Designing a minibinder against CcmA

The target is the cell shape determination protein CcmA from Comamonadaceae, or possibly one domain of it. The site spans strands and adjoining loops, where aromatic and aliphatic side chains lie among charged and polar ones.

Target sequence: MNVVNRVAAGSKLTGEHFFEGGLLVQGEISGQLRVNGRLIIWTGGVVRGRIRVMGDLYLFGRLGDAGGGPQDTSLECTGMAYVSKTGISTGTLMARRLQLYEGADLQGPFKTLKLVDNLPVLHDVHTESR

Starting sequence of the 90-residue minibinder: STGYVENRDGELFEVDENGKLTPTGAYLVPEYRKYLREVRNQSFRDVIRFFAAFGGPSEADRRRFVRIMREMVGDEDPEALRLLDELERQ

Predicted structure:
């Protein structure tokens, strides 16, 4: 993926936008955003509205507004969502899987894709009758 | 529940519609955790390369990115750490 797109710090975009090859957000985007590639929301970057990512999400900045709710901002990605120690989300986040790092502030709901019931798990088998 | 979240020990939490986490008592098996780490490591390498390809982030942004990514990578992926070392030297 050699195509690289960037919304520089101090830039503010509104309306509907489509980016091919991935996007780094250092400024602000509000509205409808489609990214055919990875989306990186860097520290200081803010994304609001309805977002669709054909790829992975890397959240170092903010998804949604501090006063907003899950109905005001939603992001759906087809891959993984990684939320760093500086990442903040007040919106609805949908991804295949979510990885949170200590310090991440996920205030809105998260939904996973269909594979949850088939996860290979071990249960903690410690009961009062053990 | 609307989904599941994993902590660093592989423990699964249910996520409700308000983002609240409730422990399930289940842990991902070691083989699957290894697979997920490998997927994550490759993804982090790709992000590091993507960030470096701009050629224009400020020195402060570059240093902050390297610092944060080192913490996220930990000591689990020497190639990712090498890429971060290279980026920092620019």
């Amino acid at each position: 993926m050699n195509v690289v797109n960037r919304v520089a710090a101090g830039s503010k975009l509104t309306g509907e936008h489509f980016f091919e090859g991935g996007l780094l957000v250092q400024g602000e985007i509000s509205g409808q955003l489609r990214v055919n590639g990875r989306l990186i929301i860097w520290t200081g970057g803010v994304v609001r509205g309805r977002i669709r990512v054909m790829g992975d999400l890397y959240l170092f900045g903010r998804l949604g507004d501090a006063g907003g709710g899950p109905q005001d901002t939603s992001l759906e990605c087809t891959g993984m969502a990684y939320v760093s120690k500086t990442g903040i989300s007040t919106g609805t986040l949908m991804a295949r899987r979510l990885q949170l790092y200590e310090g991440a502030d996920l205030q809105g709901p998260f939904k996973t894709l269909k594979l949850v019931d088939n996860l290979p798990v071990l249960h903690d088998v410690h009961t009062e009758s053990r | 529940s609307t989904g599941y979240v994993e902590n660093r020990d592989g423990e699964l939490f249910e996520v409700d519609e308000n983002g609240k986490l409730t422990p399930t008592g289940a842990y991902l098996v070691p083989e699957y955790r290894k697979y997920l780490r490998e997927v994550r490591n490759q993804s982090f390498r790709d992000v590091i390369r993507f960030f470096a390809a701009f050629g224009g982030p400020s020195e402060a942004d570059r240093r902050r990115f390297v610092r944060i990514m080192r913490e996220m990578v930990g000591d689990e992926d020497p190639e990712a750490l090498r890429l971060l070392d290279e980026l920092e030297r620019q």

All structures and outcomes here are computed predictions, assessed at the interface, and none is measured. Each trial is compared with the working design, meaning the best so far, which changes only when swaps are carried forward. Swapped residues belong to the binder, and the partners they touch belong to the target.

1. Phenylalanine goes in place of Met72, which rests against target Phe60, Ser84 and Tyr101 from helix 2. Predicted binding is essentially unchanged. The ring keeps the same partners, suggesting that either hydrophobic side chain can cover this patch.

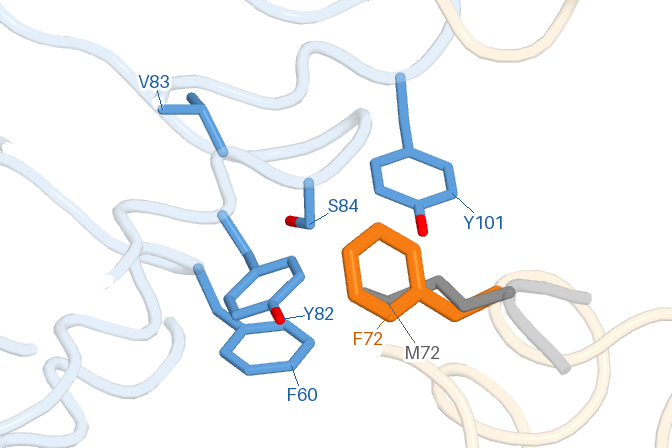
Phenylalanine in place of Met72 near target Phe60, Ser84 and Tyr101, with the old side chain gray, the new one orange and target residues blue. Here and below, any dashes link polar atoms that lie close in one sampled model; the text counts only contacts that most of the models share.

2. Helix 1 takes tyrosine in place of Val47, which touches target Tyr58. The variant is predicted to bind worse. It cannot be placed reliably on the target, though a large, rigid ring may be hard to accommodate here.

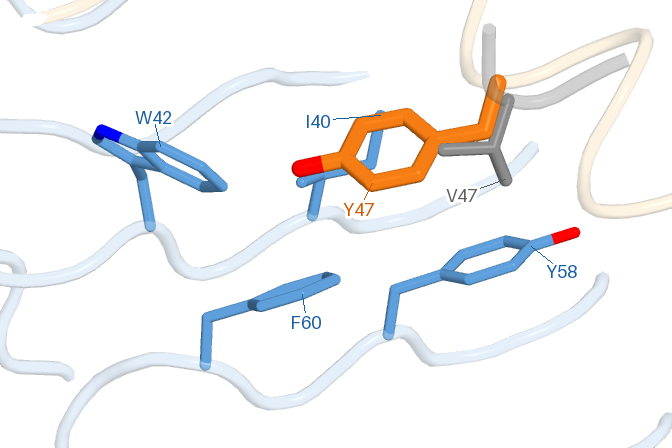
Tyrosine in place of Val47, with target Ile40, Trp42, Tyr58 and Phe60.

3. This trial combines phenylalanine in place of Tyr4, serine in place of Tyr32, valine in place of Ser43 and leucine in place of Met72. Tyr4 touches target Val116, Tyr32 meets Leu119 and Pro120, Ser43 hydrogen-bonds to Asp56 and Tyr58, and Met72 covers the Phe60 patch. Together they are predicted to be damaging, and the binding arrangement is uncertain. Losing the Ser43 hydroxyl is a plausible cause, but no swap is isolated.

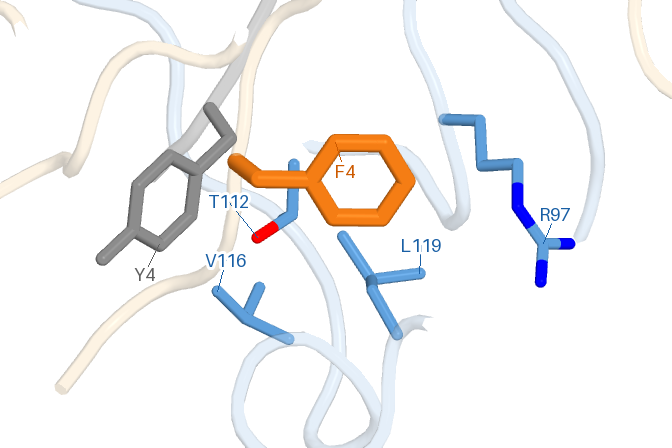
Phenylalanine in place of Tyr4, overlaid on the earlier pose near target Thr112 and Val116.

4. The swaps are tryptophan in place of Thr2, valine in place of Tyr4, serine in place of Gly19 and tyrosine in place of Asp61. Thr2 touches target Lys111 and Tyr4 touches Val116, while Gly19 lacks a steady partner and Asp61 grazes Gln26 and Trp42. The set is predicted to be tolerated, without benefit. New hydrogen bonds reach target Thr112, Phe110, Trp42 and Thr43, so added contacts need not make a better design.

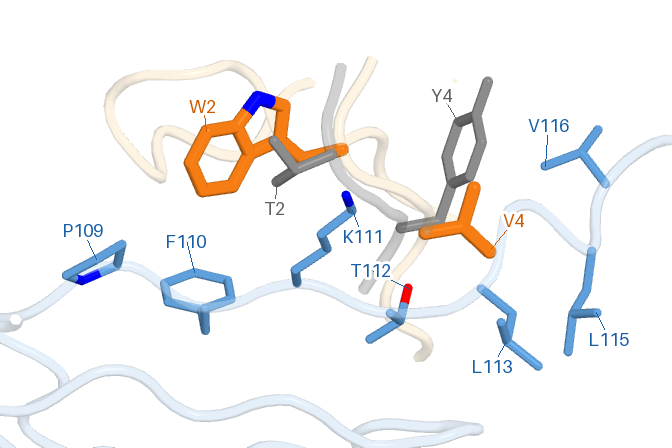
Valine in place of Tyr4 and tryptophan in place of Thr2, with target Pro109, Lys111, Thr112 and Val116.

5. Strand 1 takes alanine in place of Val5, which brushes target Leu98, Leu100 and Phe110. Predicted binding is greatly improved, and the swap is carried forward. Ala5 nestles against both leucines, while backbone hydrogen bonds form from binder Gly3 to target Phe110 and from binder Glu6 to Leu98 and Leu100. The smaller side chain probably lets the strands approach closely enough to pair.

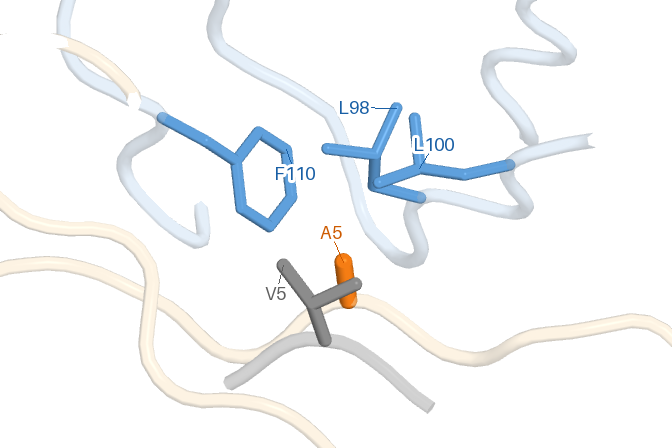
Alanine in place of Val5, with target Leu98, Leu100 and Phe110.

6. Isoleucine goes in place of Gly3, tyrosine in place of both Glu17 and Glu71, and leucine in place of Phe50. Gly3 pairs with target Phe110, Glu17 skims Gly108 and Pro109, Glu71 forms a salt bridge with Lys85, and Phe50 covers a patch including Val4, Leu23 and Ile40. This is predicted to destabilize the complex severely. No dependable arrangement emerges; crowding the paired strand, shrinking the ring or losing the salt bridge could each contribute.

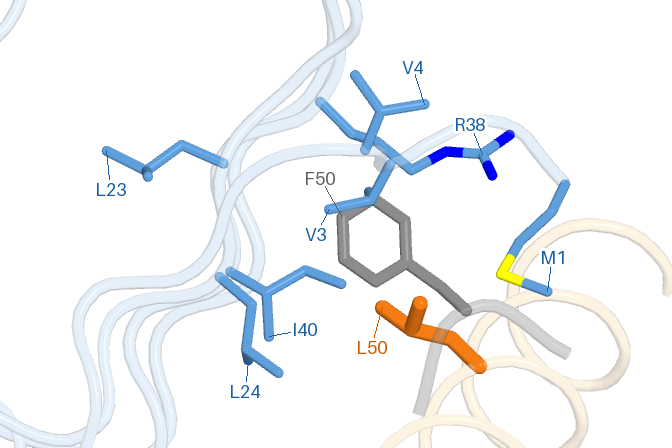
Leucine in place of Phe50, with target Val4, Leu23, Leu24, Arg38 and Ile40.

7. A loop receives valine in place of Asn18, which lightly touches target Leu106, Gln107 and Gly108. Predicted binding stays about level. Valine's contact is equally faint, so this side chain probably contributes little.

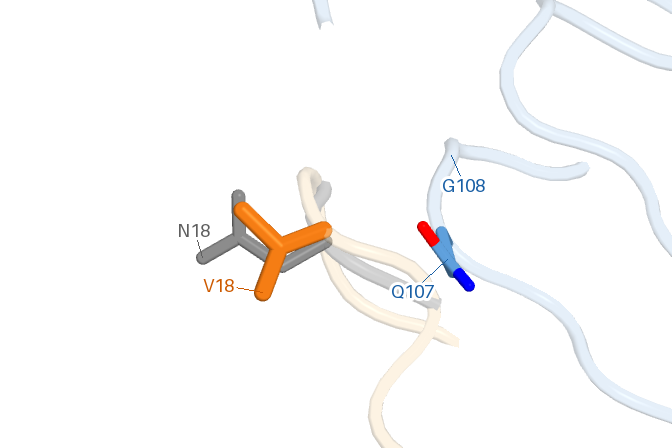
Valine in place of Asn18, beside target Gln107 and Gly108.

8. This trial puts lysine in place of Glu6, aspartate in place of Leu28, and glutamate in place of both Val29 and Arg40. Glu6 pairs with the target strand and forms a salt bridge with Arg97, Leu28 and Val29 lie along the stretch around target Pro120, and Arg40 leans on Tyr82. The variant is predicted to bind far worse. The binder shifts, leaving positions 6, 28 and 29 without steady partners, although Glu40 hydrogen-bonds to target Tyr101. Repulsion between Lys6 and target Arg97 is one possible cause.

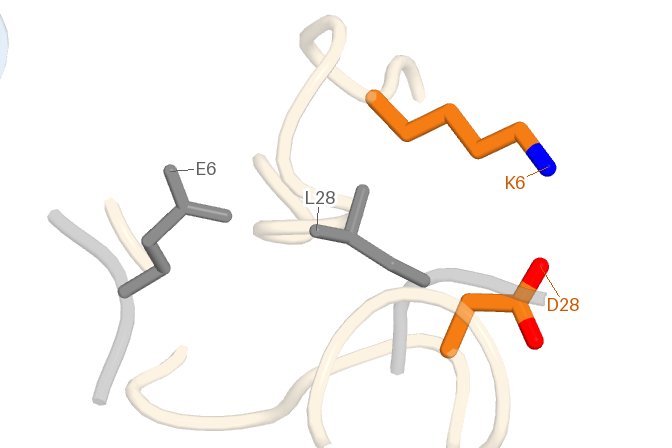
Lysine in place of Glu6 and aspartate in place of Leu28, with the old binder overlaid on the variant's pose.

9. Helix 1 takes glutamate in place of Asp46, the salt-bridge partner of target Arg38. The swap is predicted to be neutral. The bridge persists, suggesting that either length of acidic side chain serves.

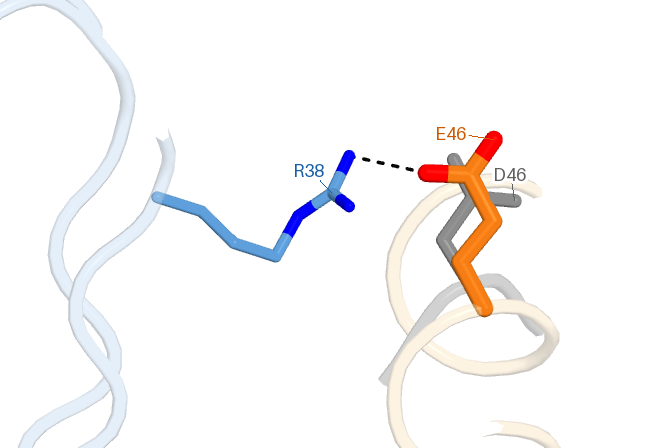
Glutamate in place of Asp46, beside target Arg38.

10. Threonine goes in place of Val47, which now sits against target Ile40 and Tyr58. This is predicted to strengthen binding greatly, and it joins the working design. Thr47 keeps both contacts and adds hydrogen bonds to target Arg38 and Tyr58. It likely fits because it retains valine's branched shape while offering a hydroxyl to polar neighbors.

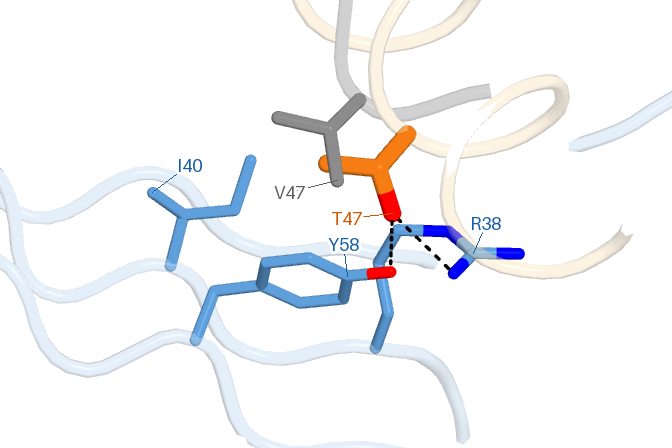
Threonine in place of Val47, with target Arg38, Ile40 and Tyr58.

11. The loops receive aspartate in place of both Leu28 and Val29, glutamate in place of Gly56 and isoleucine in place of Pro57. Leu28 and Val29 lie by target Pro120, Gly56 has no steady partner, and Pro57 touches Gln26. The combination is predicted to be advantageous, and all four are carried forward. Asp28 forms a salt bridge with target Arg97 and Glu56 with Arg6, while Asp29 and Ile57 make little or no contact. Charge pairing is a likely explanation, though the credit belongs to the group.

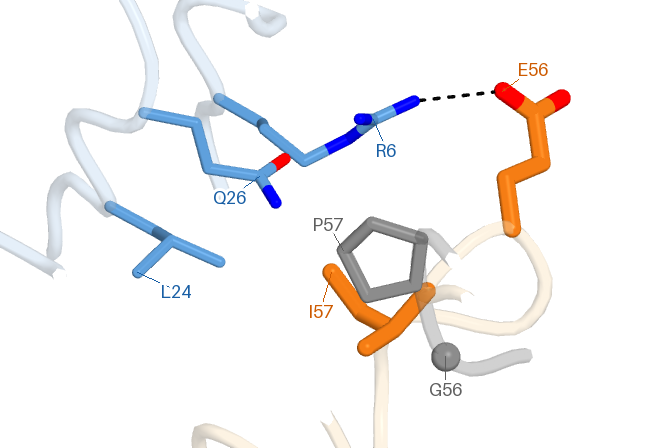
Isoleucine in place of Pro57 and glutamate in place of Gly56, with target Arg6, Leu24 and Gln26.

12. Alanine goes in place of Gln42, a helix 1 residue with no lasting target contact. Predicted binding hardly moves. Alanine finds no partner either, as expected outside the interface.

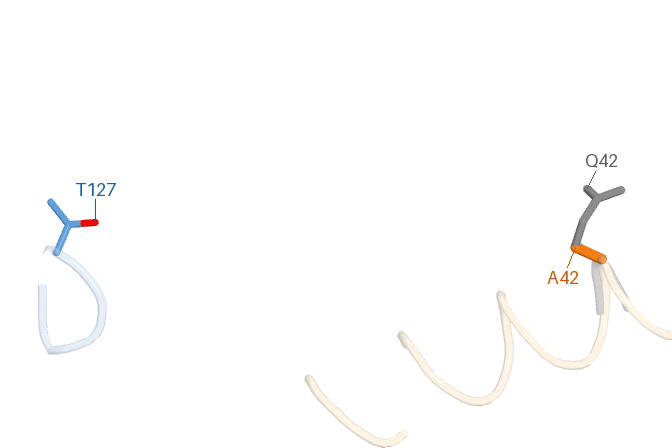
Alanine in place of Gln42, with target Thr127.

13. The swaps are glutamine in place of Tyr4, isoleucine in place of Asn18, lysine in place of Glu38 and serine in place of Phe54. Only the loop residue Phe54 makes firm contact, with target Val4, Asn5, Arg6 and Leu24. The set is predicted to be tolerated, with no gain. Ser54 merely grazes that patch, but binder Phe50 picks up target Leu24, which may compensate.

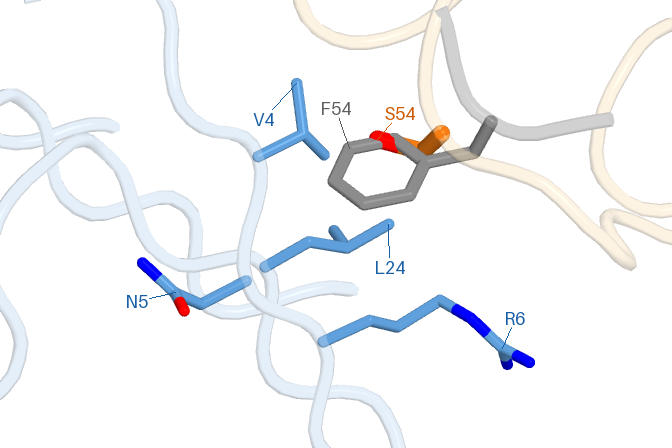
Serine in place of Phe54, with target Val4, Asn5, Arg6 and Leu24.

14. Helix 1 takes alanine in place of Arg49, which has no consistent target partner. The variant is predicted to bind about as well. Alanine also stays clear, so the charge here seems dispensable.

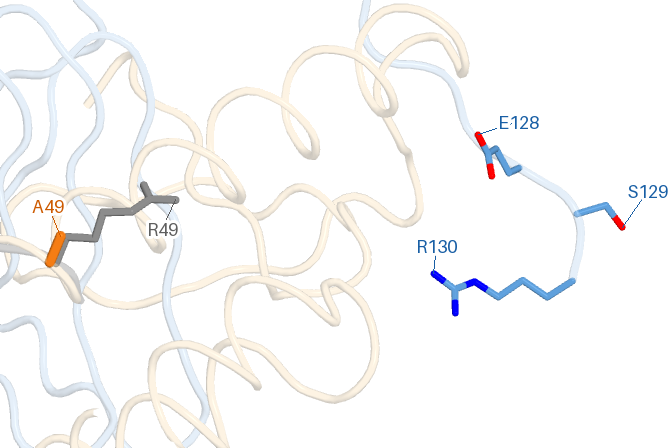
Alanine in place of Arg49, with target Glu128, Ser129 and Arg130.

15. Methionine goes in place of Glu17, in a loop skimming target Gly108 and Pro109. Predicted binding is effectively unchanged. Methionine touches them just as lightly, probably burying too little surface to matter.

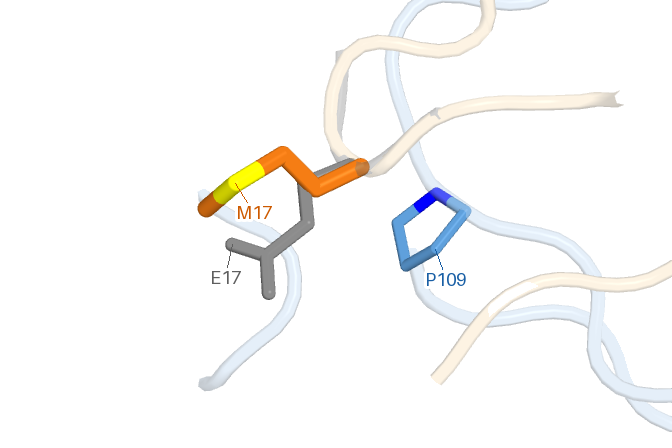
Methionine in place of Glu17, beside target Pro109.

16. This trial combines aspartate in place of Glu6, glutamine in place of both Phe44 and Glu79, and phenylalanine in place of Ile57. Glu6 engages target Arg97 through Leu100, Phe44 sits among Tyr58, Tyr82 and Tyr101, Ile57 brushes the Leu24 patch, and Glu79 has no steady partner. Predicted binding is sharply reduced. Asp6 keeps its salt bridge and backbone pairing but loses target Gln99, while Phe57 settles against Leu24. Gln44 trades packing against Tyr82 and Tyr101 for a hydrogen bond to Tyr101, and binder Thr47 loses its bond to Tyr58. Disturbing this aromatic cluster may be costly, though the swaps cannot be separated.

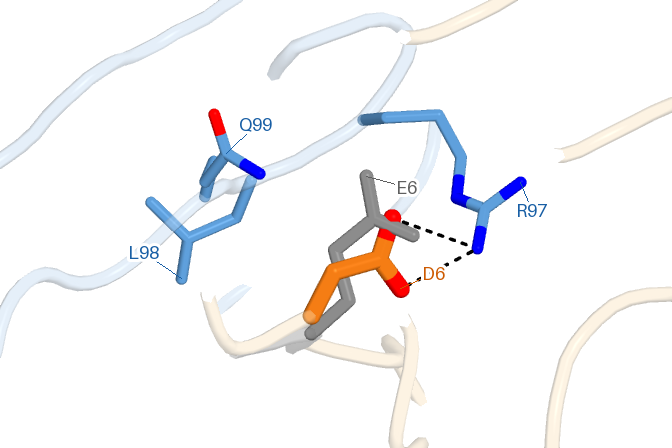
Aspartate in place of Glu6, with target Arg97, Leu98 and Gln99.

17. Strand 1 takes valine in place of Ala5, which lies against target Leu98 and Leu100. The swap is predicted to weaken binding. Valine additionally reaches target Phe110, but binder Gly19 loses its backbone hydrogen bond to Gly108. As in trial 5, bulk here appears to hinder backbone pairing.

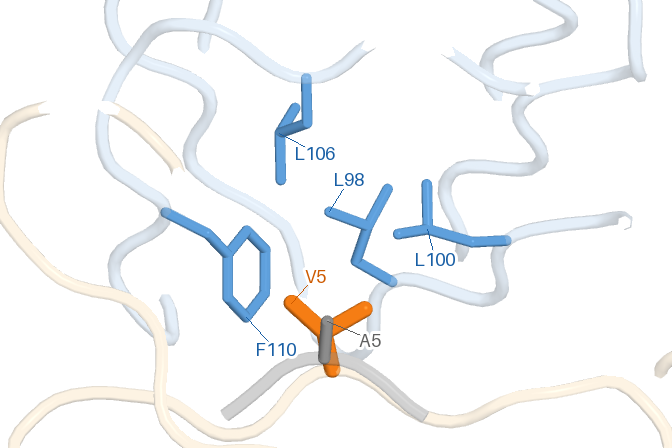
Valine in place of Ala5, with target Leu98, Leu100, Leu106 and Phe110.

18. Methionine goes in place of Thr47, which touches target Ile40 and hydrogen-bonds to Arg38 and Tyr58. Predicted binding is about the same, so threonine stays. Methionine lies against Ile40 and Tyr58 without those hydrogen bonds. The contacts do not explain the tie, though a flexible chain may fit where tyrosine's ring does not.

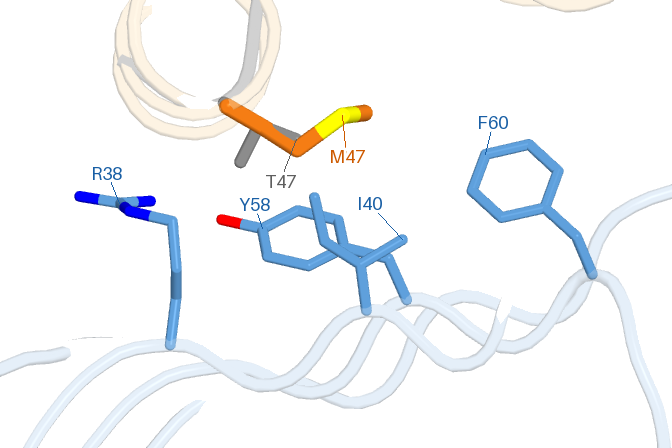
Methionine in place of Thr47, with target Arg38, Ile40, Tyr58 and Phe60.

The best design overall carries Ala5, Asp28, Asp29, Thr47, Glu56 and Ile57, from trials 5, 10 and 11, and is predicted to bind far better than the start.

Final sequence: STGYAENRDGELFEVDENGKLTPTGAYDDPEYRKYLREVRNQSFRDTIRFFAAFGEISEADRRRFVRIMREMVGDEDPEALRLLDELERQ

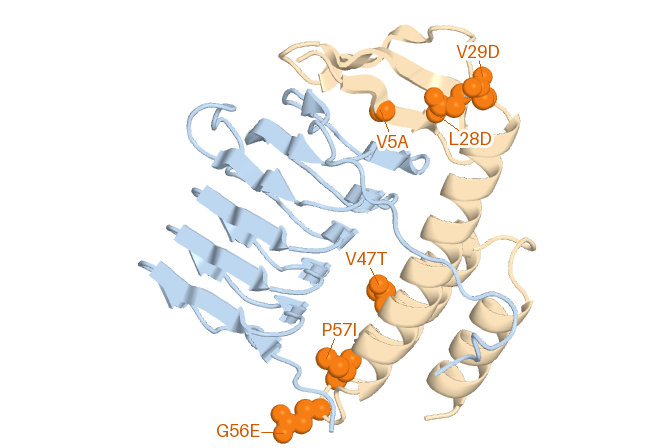
The whole final complex, with the target pale blue, the binder pale orange and side chains that differ from the start as orange spheres.

The predictions favor a binder whose first strand pairs with the target backbone at Leu98 and Leu100, with a small alanine at binder position 5. At position 47 they favor threonine, facing target Arg38, Ile40 and Tyr58, with methionine doing about as well. These preferences are the best supported because they rest on single swaps.

Less directly, they favor acidic side chains at binder positions 6 and 28 for target Arg97, at 46 for Arg38, at 56 for Arg6 and at 71 for Lys85. The modelled interface also uses binder Ser43 for hydrogen bonds, Phe44 among the target tyrosines, Phe50 against Ile40 and its neighbors, and the hydrophobic face of helix 2 over Trp42 and Phe60.

The predictions disfavor valine at binder position 5 and tyrosine at 47. On the weaker evidence of grouped swaps, they also argue against reversing the charge at position 6, removing the hydroxyl at 43, or giving up the rings at 44 and 50.